Side-chain substitutions in a minibinder against a DUF1499 domain

The target was a DUF1499 domain-containing protein from a Nitrospirales bacterium.

Target sequence: MKAKTSFHDALPPCPDRPNCVSSQATDSSHFIEPIQFPGSPADAWAVLKFALQSLPRTRVIEESGWYLRAEVKSRVFGFIDDVEFLLDVQKGVIHVRSASRIGYGDLGVNRNRIEHVRKMFR

Starting binder, 63 residues: DDNASDEAIAKLFEGMSDEEMVRFFKENGGDFEGFKRRRSAAADNPRIAKAAARLFRALERSQ

Co-folded model of the target and the binder:
Amino acid sequence: MKAKTSFHDALPPCPDRPNCVSSQATDSSHFIEPIQFPGSPADAWAVLKFALQSLPRTRVIEESGWYLRAEVKSRVFGFIDDVEFLLDVQKGVIHVRSASRIGYGDLGVNRNRIEHVRKMFR
Amino acid sequence: DDNASDEAIAKLFEGMSDEEMVRFFKENGGDFEGFKRRRSAAADNPRIAKAAARLFRALERSQ
């Protein structure tokens, strides 16, 4: 019997542009630490969803198992960044990816977004 | 900083012609009516304000 632990085994890779961070990236320019959390995966998942509600103009688009994708809209022009999370039960971390759909650089927005979310787990 | 995403977008627009900028906005999910409502929020950031005013005028001309 196949166990239903996740529909997503990995987050998408970052494109070759400086507007994406991922905890599963192998290069230092895209790499960001996964989120570590105290307590159970279920409690951590609840904290994650609460943290996302604190982000302005953020909508959860998909949630399945230990995977979640949200869209974050910029305040004036309204373009969307994608933010994705995948909880790895075996490693006890939440893997993260935050990426802009457009442009070349992001002025650190994607990294700062993940660091803001991380603060909610302390 | 709640302006950083829009600053990056404004910088991107600085490298485009008006026609390219309008095409980019429309092709990447731009919502002109929503933008019209939000563009006054750029008043305290000159780079964003300049880009927003330019985009607004270019979109109006393309109507």

All structures and changes in binding described here were computed by a structure prediction model, not measured.

1. With F24W+R38T+A41S introduced, the predicted verdict for binding was no change, and the starting design remained the running best. Trp24 lay against target Phe79 and Ile102, as Phe24 had. The shorter Thr38 kept the hydrogen bond that Arg38 had made to the backbone of target Val76 but lost the one to Arg75, while Ser41 added a hydrogen bond to that arginine. Gain and loss may have cancelled.

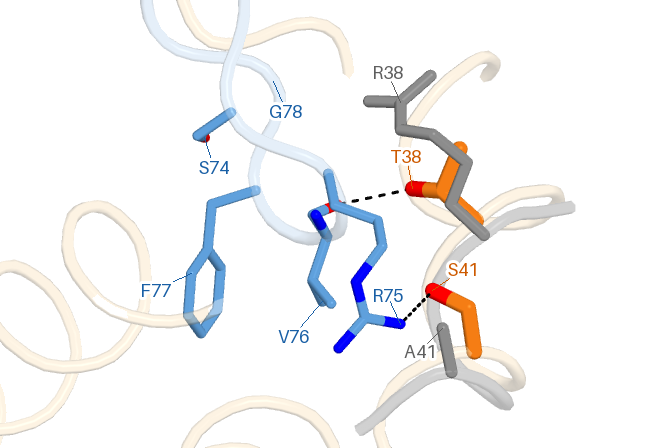
R38T and A41S near target Arg75, Val76 and Phe77, with old side chains in gray, new ones in orange and target residues in blue. Here and below, any dashes link polar atoms that lie close in one sampled model; the text follows the consensus of the predictions, so the two can differ.

2. Versus the running best, the E7I+F25Y+I48V mutant was predicted to be the stronger binder, and it was carried forward. In the first helix, Glu7 had only grazed target Leu107, whereas Ile7 packed against it, a natural pairing of aliphatic side chains. Tyr25 stayed on target Phe79, and Val48 on Val76 and Phe77. The added nonpolar contact was a plausible cause, although no substitution was tested alone.

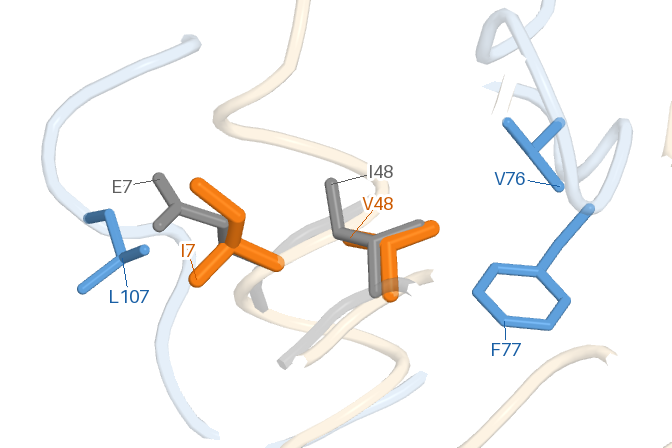
I48V and E7I with target Val76, Phe77 and Leu107.

3. The D6I+K11H+R38K mutant engaged the target far less strongly than the running best in the model, which could not place it with confidence. Asp6 had hydrogen-bonded to target Ser74 and to the backbone of Arg75, Val76 and Phe77, something an isoleucine side chain cannot do. Arg38 had bonded to the same loop, while Lys11 had scarcely reached target Leu107. Disruption of the loop's polar partners was the likeliest explanation.

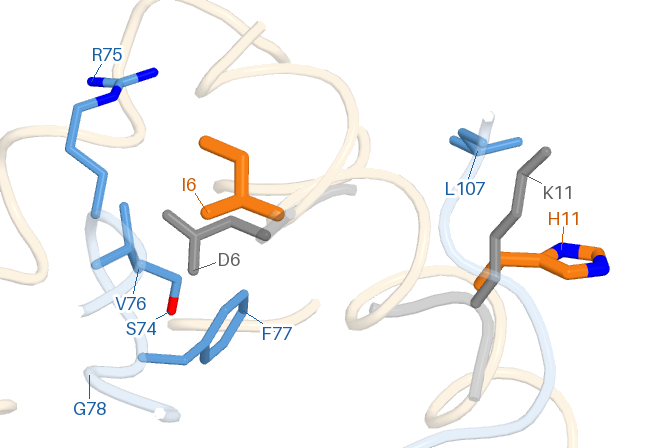
D6I and K11H with target Ser74 through Gly78 and Leu107.

4. N28V+A52L was a large predicted setback. Val28, in the second helix, retained the contacts of Asn28 with target Phe79 and Ile102. In the fourth helix, Ala52 had touched target Phe77, and Leu52 reached Val76 as well. No lost contact accounted for the result, but leucine may have crowded the space that received the target loop.

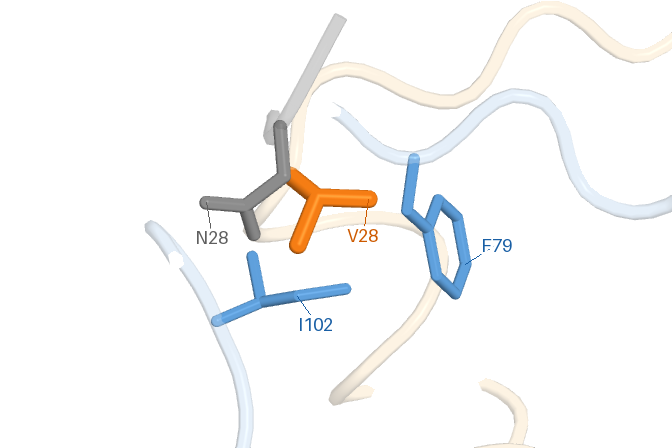
N28V beside target Phe79 and Ile102.

5. According to the prediction, S5A+G30Q made the binder better at holding the target, and this mutant became the running best. Ser5 had made only glancing contacts, whereas Ala5 settled against target Val109. Gly30, in a binder loop, had lacked a steady partner; Gln30 hydrogen-bonded to the backbone of target Gly78 and packed against Gly78 and Phe79. Binder Tyr25 also gained packing and a hydrogen bond to the backbone of target Phe77. Either substitution could have contributed.

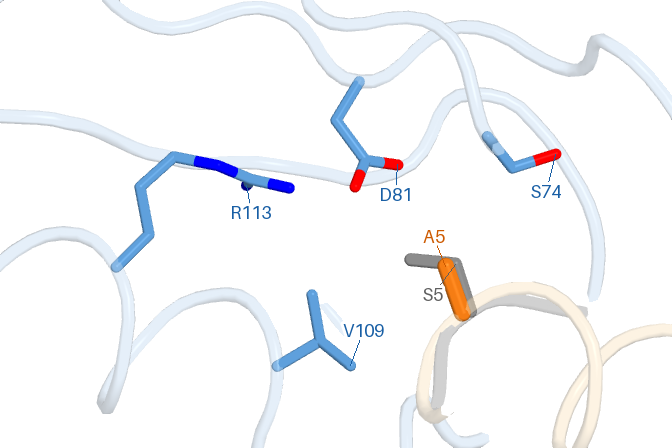
S5A among target Ser74, Asp81, Val109 and Arg113.

6. The computed affinity of the I9E+F13L+A52P mutant came out far behind that of the running best. Ile9 and Phe13 had packed on target Phe77 and Phe79. Their replacements still did, but Glu9 brought a charge to this nonpolar surface and hydrogen-bonded to target Ser74, which binder Asp6 released. Pro52 touched target Val76 and Phe77 and, lacking an amide hydrogen, may have strained its helix.

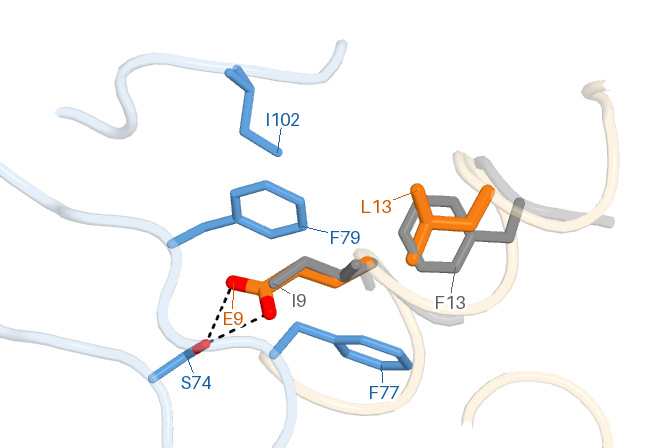
I9E and F13L with target Ser74, Phe77, Phe79 and Ile102.

7. When D2E+I7Y+F13S+R38F was introduced, the predicted verdict was severe impairment, and no reliable bound arrangement emerged. Serine was too small and polar to replace Phe13 against target Phe77 and Phe79, and a phenylalanine side chain could not supply the hydrogen bonds of Arg38. The salt bridges of Asp2 to target Arg57 and Arg75, and the packing of Ile7 on Leu107, were also at stake, so the cause remained uncertain.

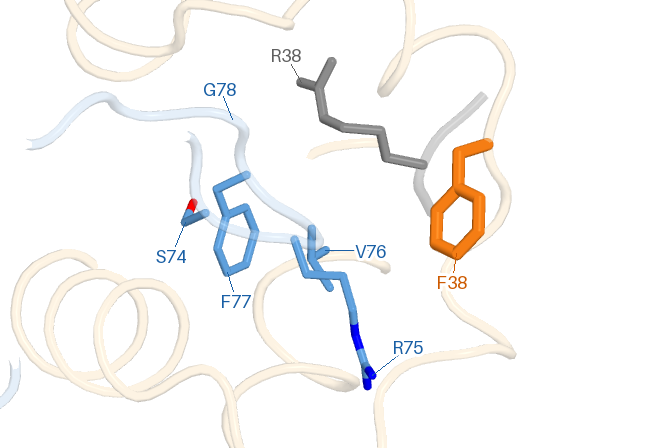
R38F, with the mutant laid onto the earlier design's pose, beside target Ser74 through Gly78.

8. Against the running best, the D2W+A8S mutant was probably much the weaker binder. Near the binder's N-terminus, Asp2 had paired with target Arg57 and Arg75; the uncharged Trp2 merely brushed Arg57. Ser8 gained a hydrogen bond to the backbone of target Gly105 but gave up the contact of Ala8 with Leu107. Binder Asn3 and Ala41 also lost their hydrogen bonds to target Arg75, suggesting a looser hold around that residue.

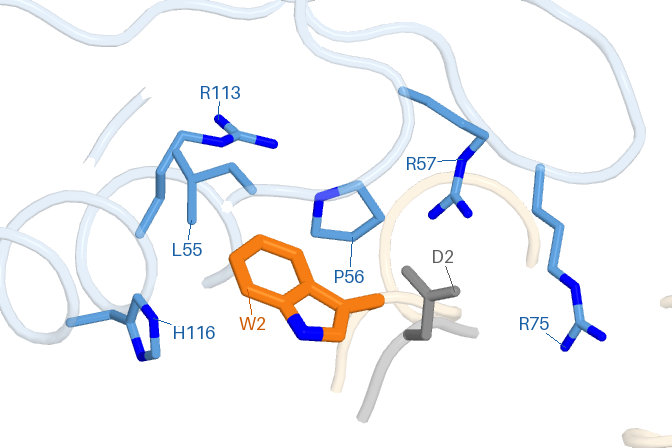
D2W with target Arg57, Arg75 and nearby residues.

9. The I7E+I9M+R38N+D44Q mutant was modelled as engaging the target less strongly than the running best. Glu7 and Met9 kept the packing partners of the isoleucines they replaced. Asn38, however, lost the hydrogen bonds of Arg38 to the backbone of target Val76 and Phe77, and Gln44 exchanged a salt bridge with target Arg75 for a hydrogen bond. Binder Tyr25 also let go of target Phe77. Weaker attachment to the loop may have been responsible.

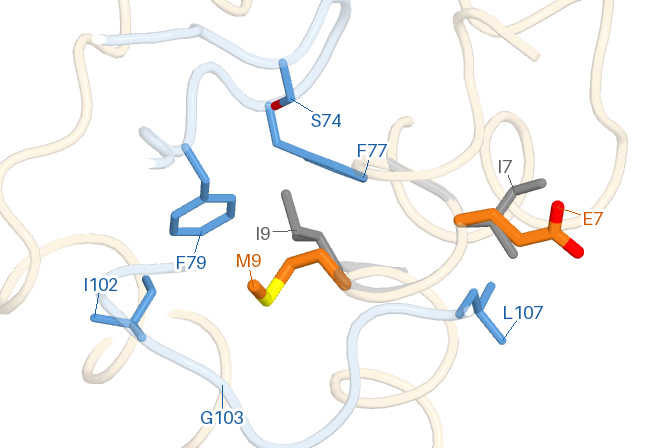
I9M and I7E with target Phe77, Phe79, Leu107 and their neighbors.

10. F24I+A41F was likely a wash for binding, and it was not adopted. Ile24 kept target Phe79 but no longer reached Ile102, which binder Leu12 now touched. Phe41 packed on target Arg75 without the backbone hydrogen bond that Ala41 had made. Binder Tyr25 lost its contacts with target Phe77 here too, so those were apparently not essential.

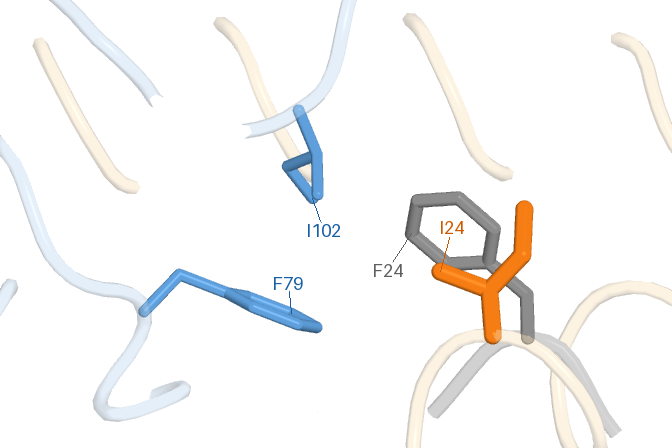
F24I next to target Phe79 and Ile102.

11. By the model's account, D6E+L12F+R38L made the binder far worse at holding the target. Glu6 reproduced the contacts of Asp6, and Phe12 added target Ile102 to the Gly103 contact of Leu12. Leu38 packed on target Phe77 but could not replace the arginine's hydrogen bonds, and binder Tyr25 and Gln30 lost their own bonds to the loop backbone. Binder Arg37 also approached the similarly charged target Lys73. The loop's polar contacts seemed to have loosened together.

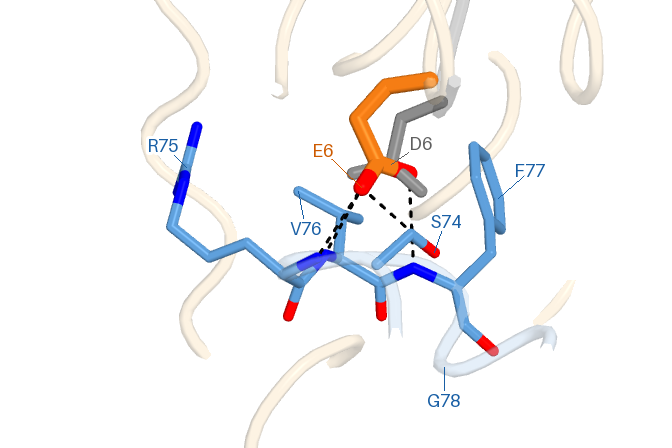
D6E against target Ser74 through Gly78.

12. For D6E+A8V+F24Y, the predicted affinity fell well behind that of the running best. Glu6 again kept the aspartate's partners, Val8 added target Gly105 to Asp106 and Leu107, and Tyr24 stayed on target Phe79 and Ile102. The contacts did not explain the decline. Since D6E was shared with the previous mutant, its extra methylene may have altered the spacing between the first helix and the target loop.

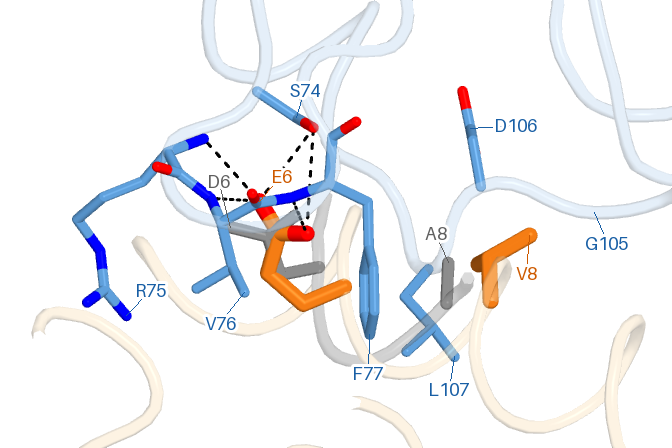
D6E and A8V with target Ser74 through Phe77 and Gly105 through Leu107.

13. On introducing A5I+A42G, the computed verdict was a large impairment of binding. Ile5 extended beyond target Val109, the partner of Ala5, to the polar Ser74 and Asp81, which were poorly matched to a hydrocarbon side chain. Gly42 gave up the packing of Ala42 on target Val76 and may have destabilized the third helix. Binder Phe13 also lost contact with target Phe79.

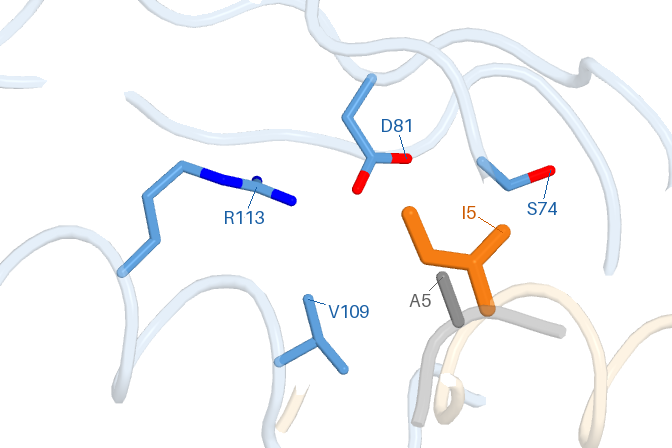
A5I surrounded by target Ser74, Asp81, Val109 and Arg113.

14. Compared with the running best, the I9Y+R38Q mutant was expected to be by far the weaker binder. Tyr9 kept target Phe77 and Phe79, reached Ile102 and hydrogen-bonded to Asp81. Gln38 still packed on target Val76 but no longer bonded to the loop backbone, and binder Tyr25 lost its hold on target Phe77. The bulky tyrosine may have displaced the loop, or its new contacts may simply have failed to repay these losses.

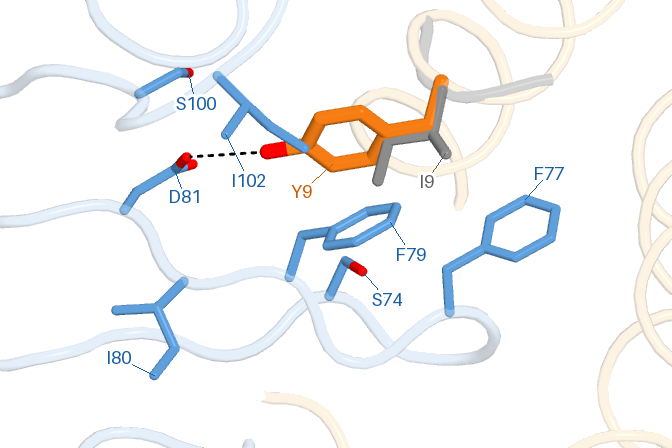
I9Y with target Phe77, Phe79, Asp81, Ile102 and adjacent residues.

15. The N3L+D31S+A41F+A51V mutant engaged the target more strongly in the prediction and replaced the running best. Leu3 and Phe41 packed on target Arg75 in place of hydrogen bonds, and binder Asp44 lost its salt bridge there; arginine's long chain and flat guanidinium group can accept nonpolar partners. Val51 packed on target Phe77, which Ala51 had hardly reached, while position 31 still had no steady contact. A41F had appeared in an unchanged mutant before, so the other substitutions probably contributed.

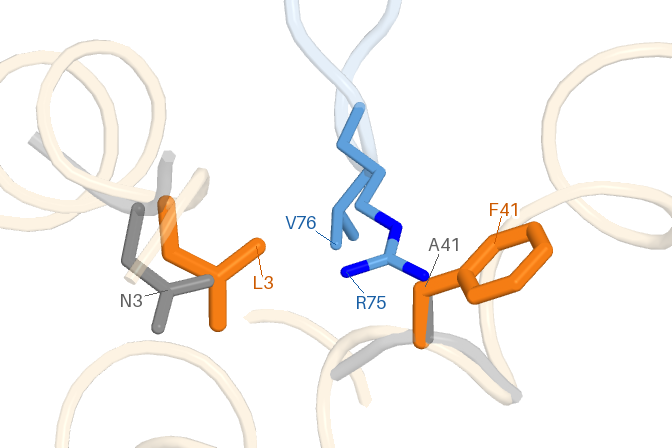
A41F and N3L near target Arg75 and Val76.

16. D6R+A52S was a major setback in predicted binding. Arg6 lost all the hydrogen bonds that Asp6 had made to target Ser74 and the adjoining backbone, and it placed a positive charge beside target Arg75. Ser52 only skimmed target Phe77, against which Ala52 had packed. Charge reversal was the more obvious liability, though both positions had now fared badly with every replacement tried.

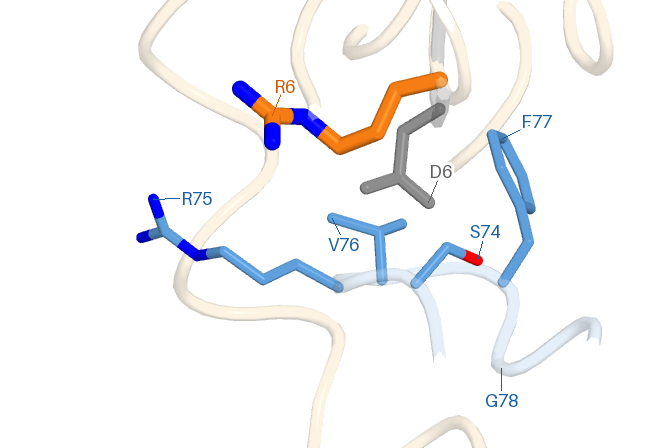
D6R facing target Ser74 through Gly78.

17. The prediction was that A8S+N28Q+F41H left the binder worse at holding the target. Ser8 and His41 retained the earlier packing and added hydrogen bonds, to the backbone of target Gly105 and to Arg75 respectively. Gln28 stayed on target Phe79 and Ile102, and only the contact of binder Lys11 with target Leu107 was lost. The contacts offered little explanation, although the cost of removing water from polar groups may have outweighed the new bonds.

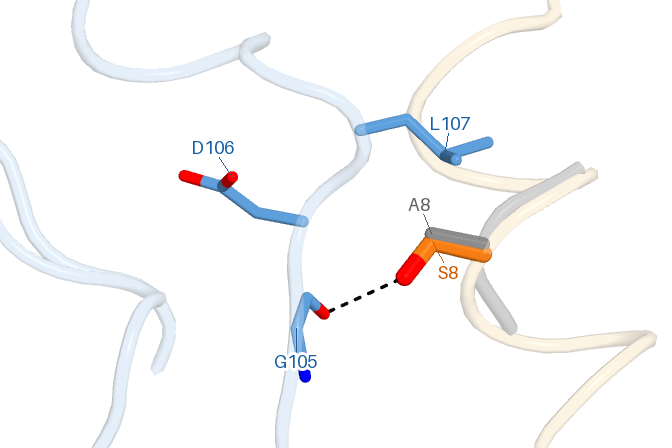
A8S beside target Gly105, Asp106 and Leu107.

18. The modelled affinity of the D2E+I7E+F41S mutant came out even with that of the running best, which was retained. Glu2 formed salt bridges with target Arg57 and Arg75, whereas Asp2 had by now held only Arg57. Glu7 still packed on target Leu107, and Ser41 both touched and hydrogen-bonded to target Arg75. Neither Ile7 nor Phe41 therefore seemed indispensable, although the added polar contacts may have masked a loss.

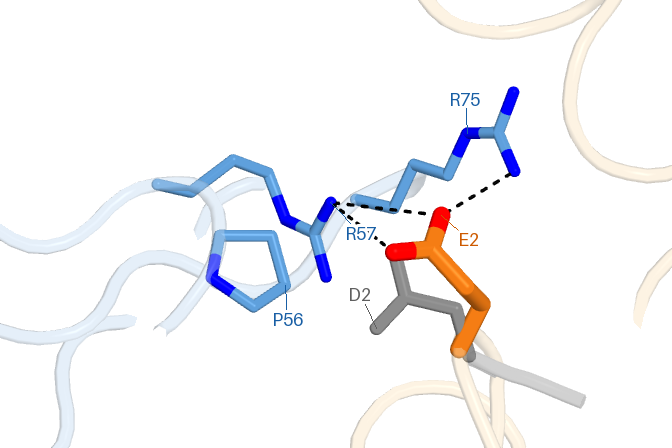
D2E with target Pro56, Arg57 and Arg75.

19. With Q30L+A42L+A52F in place, the predicted verdict was a large impairment. Leu30 kept target Phe79 but lost the glutamine's packing and hydrogen bond at Gly78. Leu42 remained on target Val76, and Phe52 touched both Val76 and Phe77. Binder Leu3, Lys11 and Tyr25 each lost a packing contact, suggesting that large side chains in place of the alanines had shifted the fit.

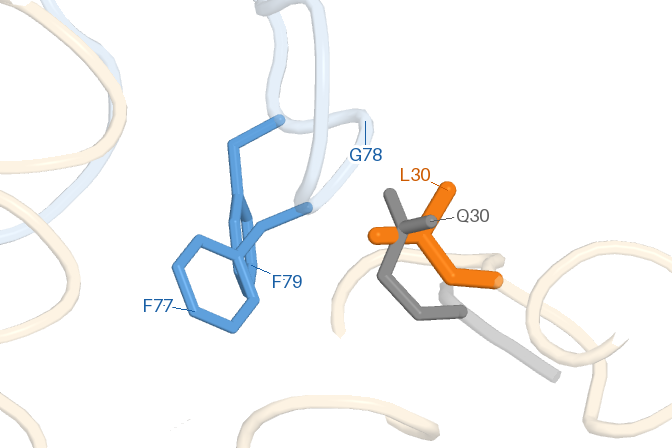
Q30L with target Phe77, Gly78 and Phe79.

The best design overall was mutant 15, which carried N3L+S5A+E7I+F25Y+G30Q+D31S+A41F+I48V+A51V. Its interface was modelled with confidence, and it was predicted to bind far better than the starting design.

Final sequence: DDLAADIAIAKLFEGMSDEEMVRFYKENGQSFEGFKRRRSFAADNPRVAKVAARLFRALERSQ

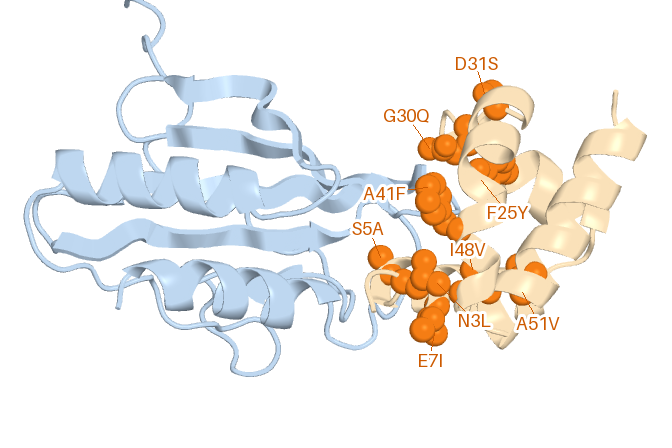
The final complex, with the target in pale blue, the binder in pale orange and side chains differing from the start as orange spheres.

The predictions favored a binder that enclosed the target segment from Ser74 to Phe79, though substitutions were always combined and individual preferences remained inferences. On the polar side, they favored the short carboxylate of Asp6 against the loop backbone, supported by Arg38 and Gln30, and an acidic residue at position 2 facing target Arg57. Among replacements for Arg38, only threonine, which kept a bond to that backbone, appeared without a decline.

On the nonpolar side, the preferred binder surrounded target Val76, Phe77 and Phe79 with Ile9, Phe13, Tyr25, Val48, Val51 and Leu55, and kept small alanines at positions 5, 8, 42 and 52. Positions 7, 24 and 41 were more accommodating. The predictions argued against lengthening Asp6 or removing its negative charge, putting charge or extra bulk at position 9, shrinking Phe13, and enlarging the close-fitting alanines, even when doing so added contacts.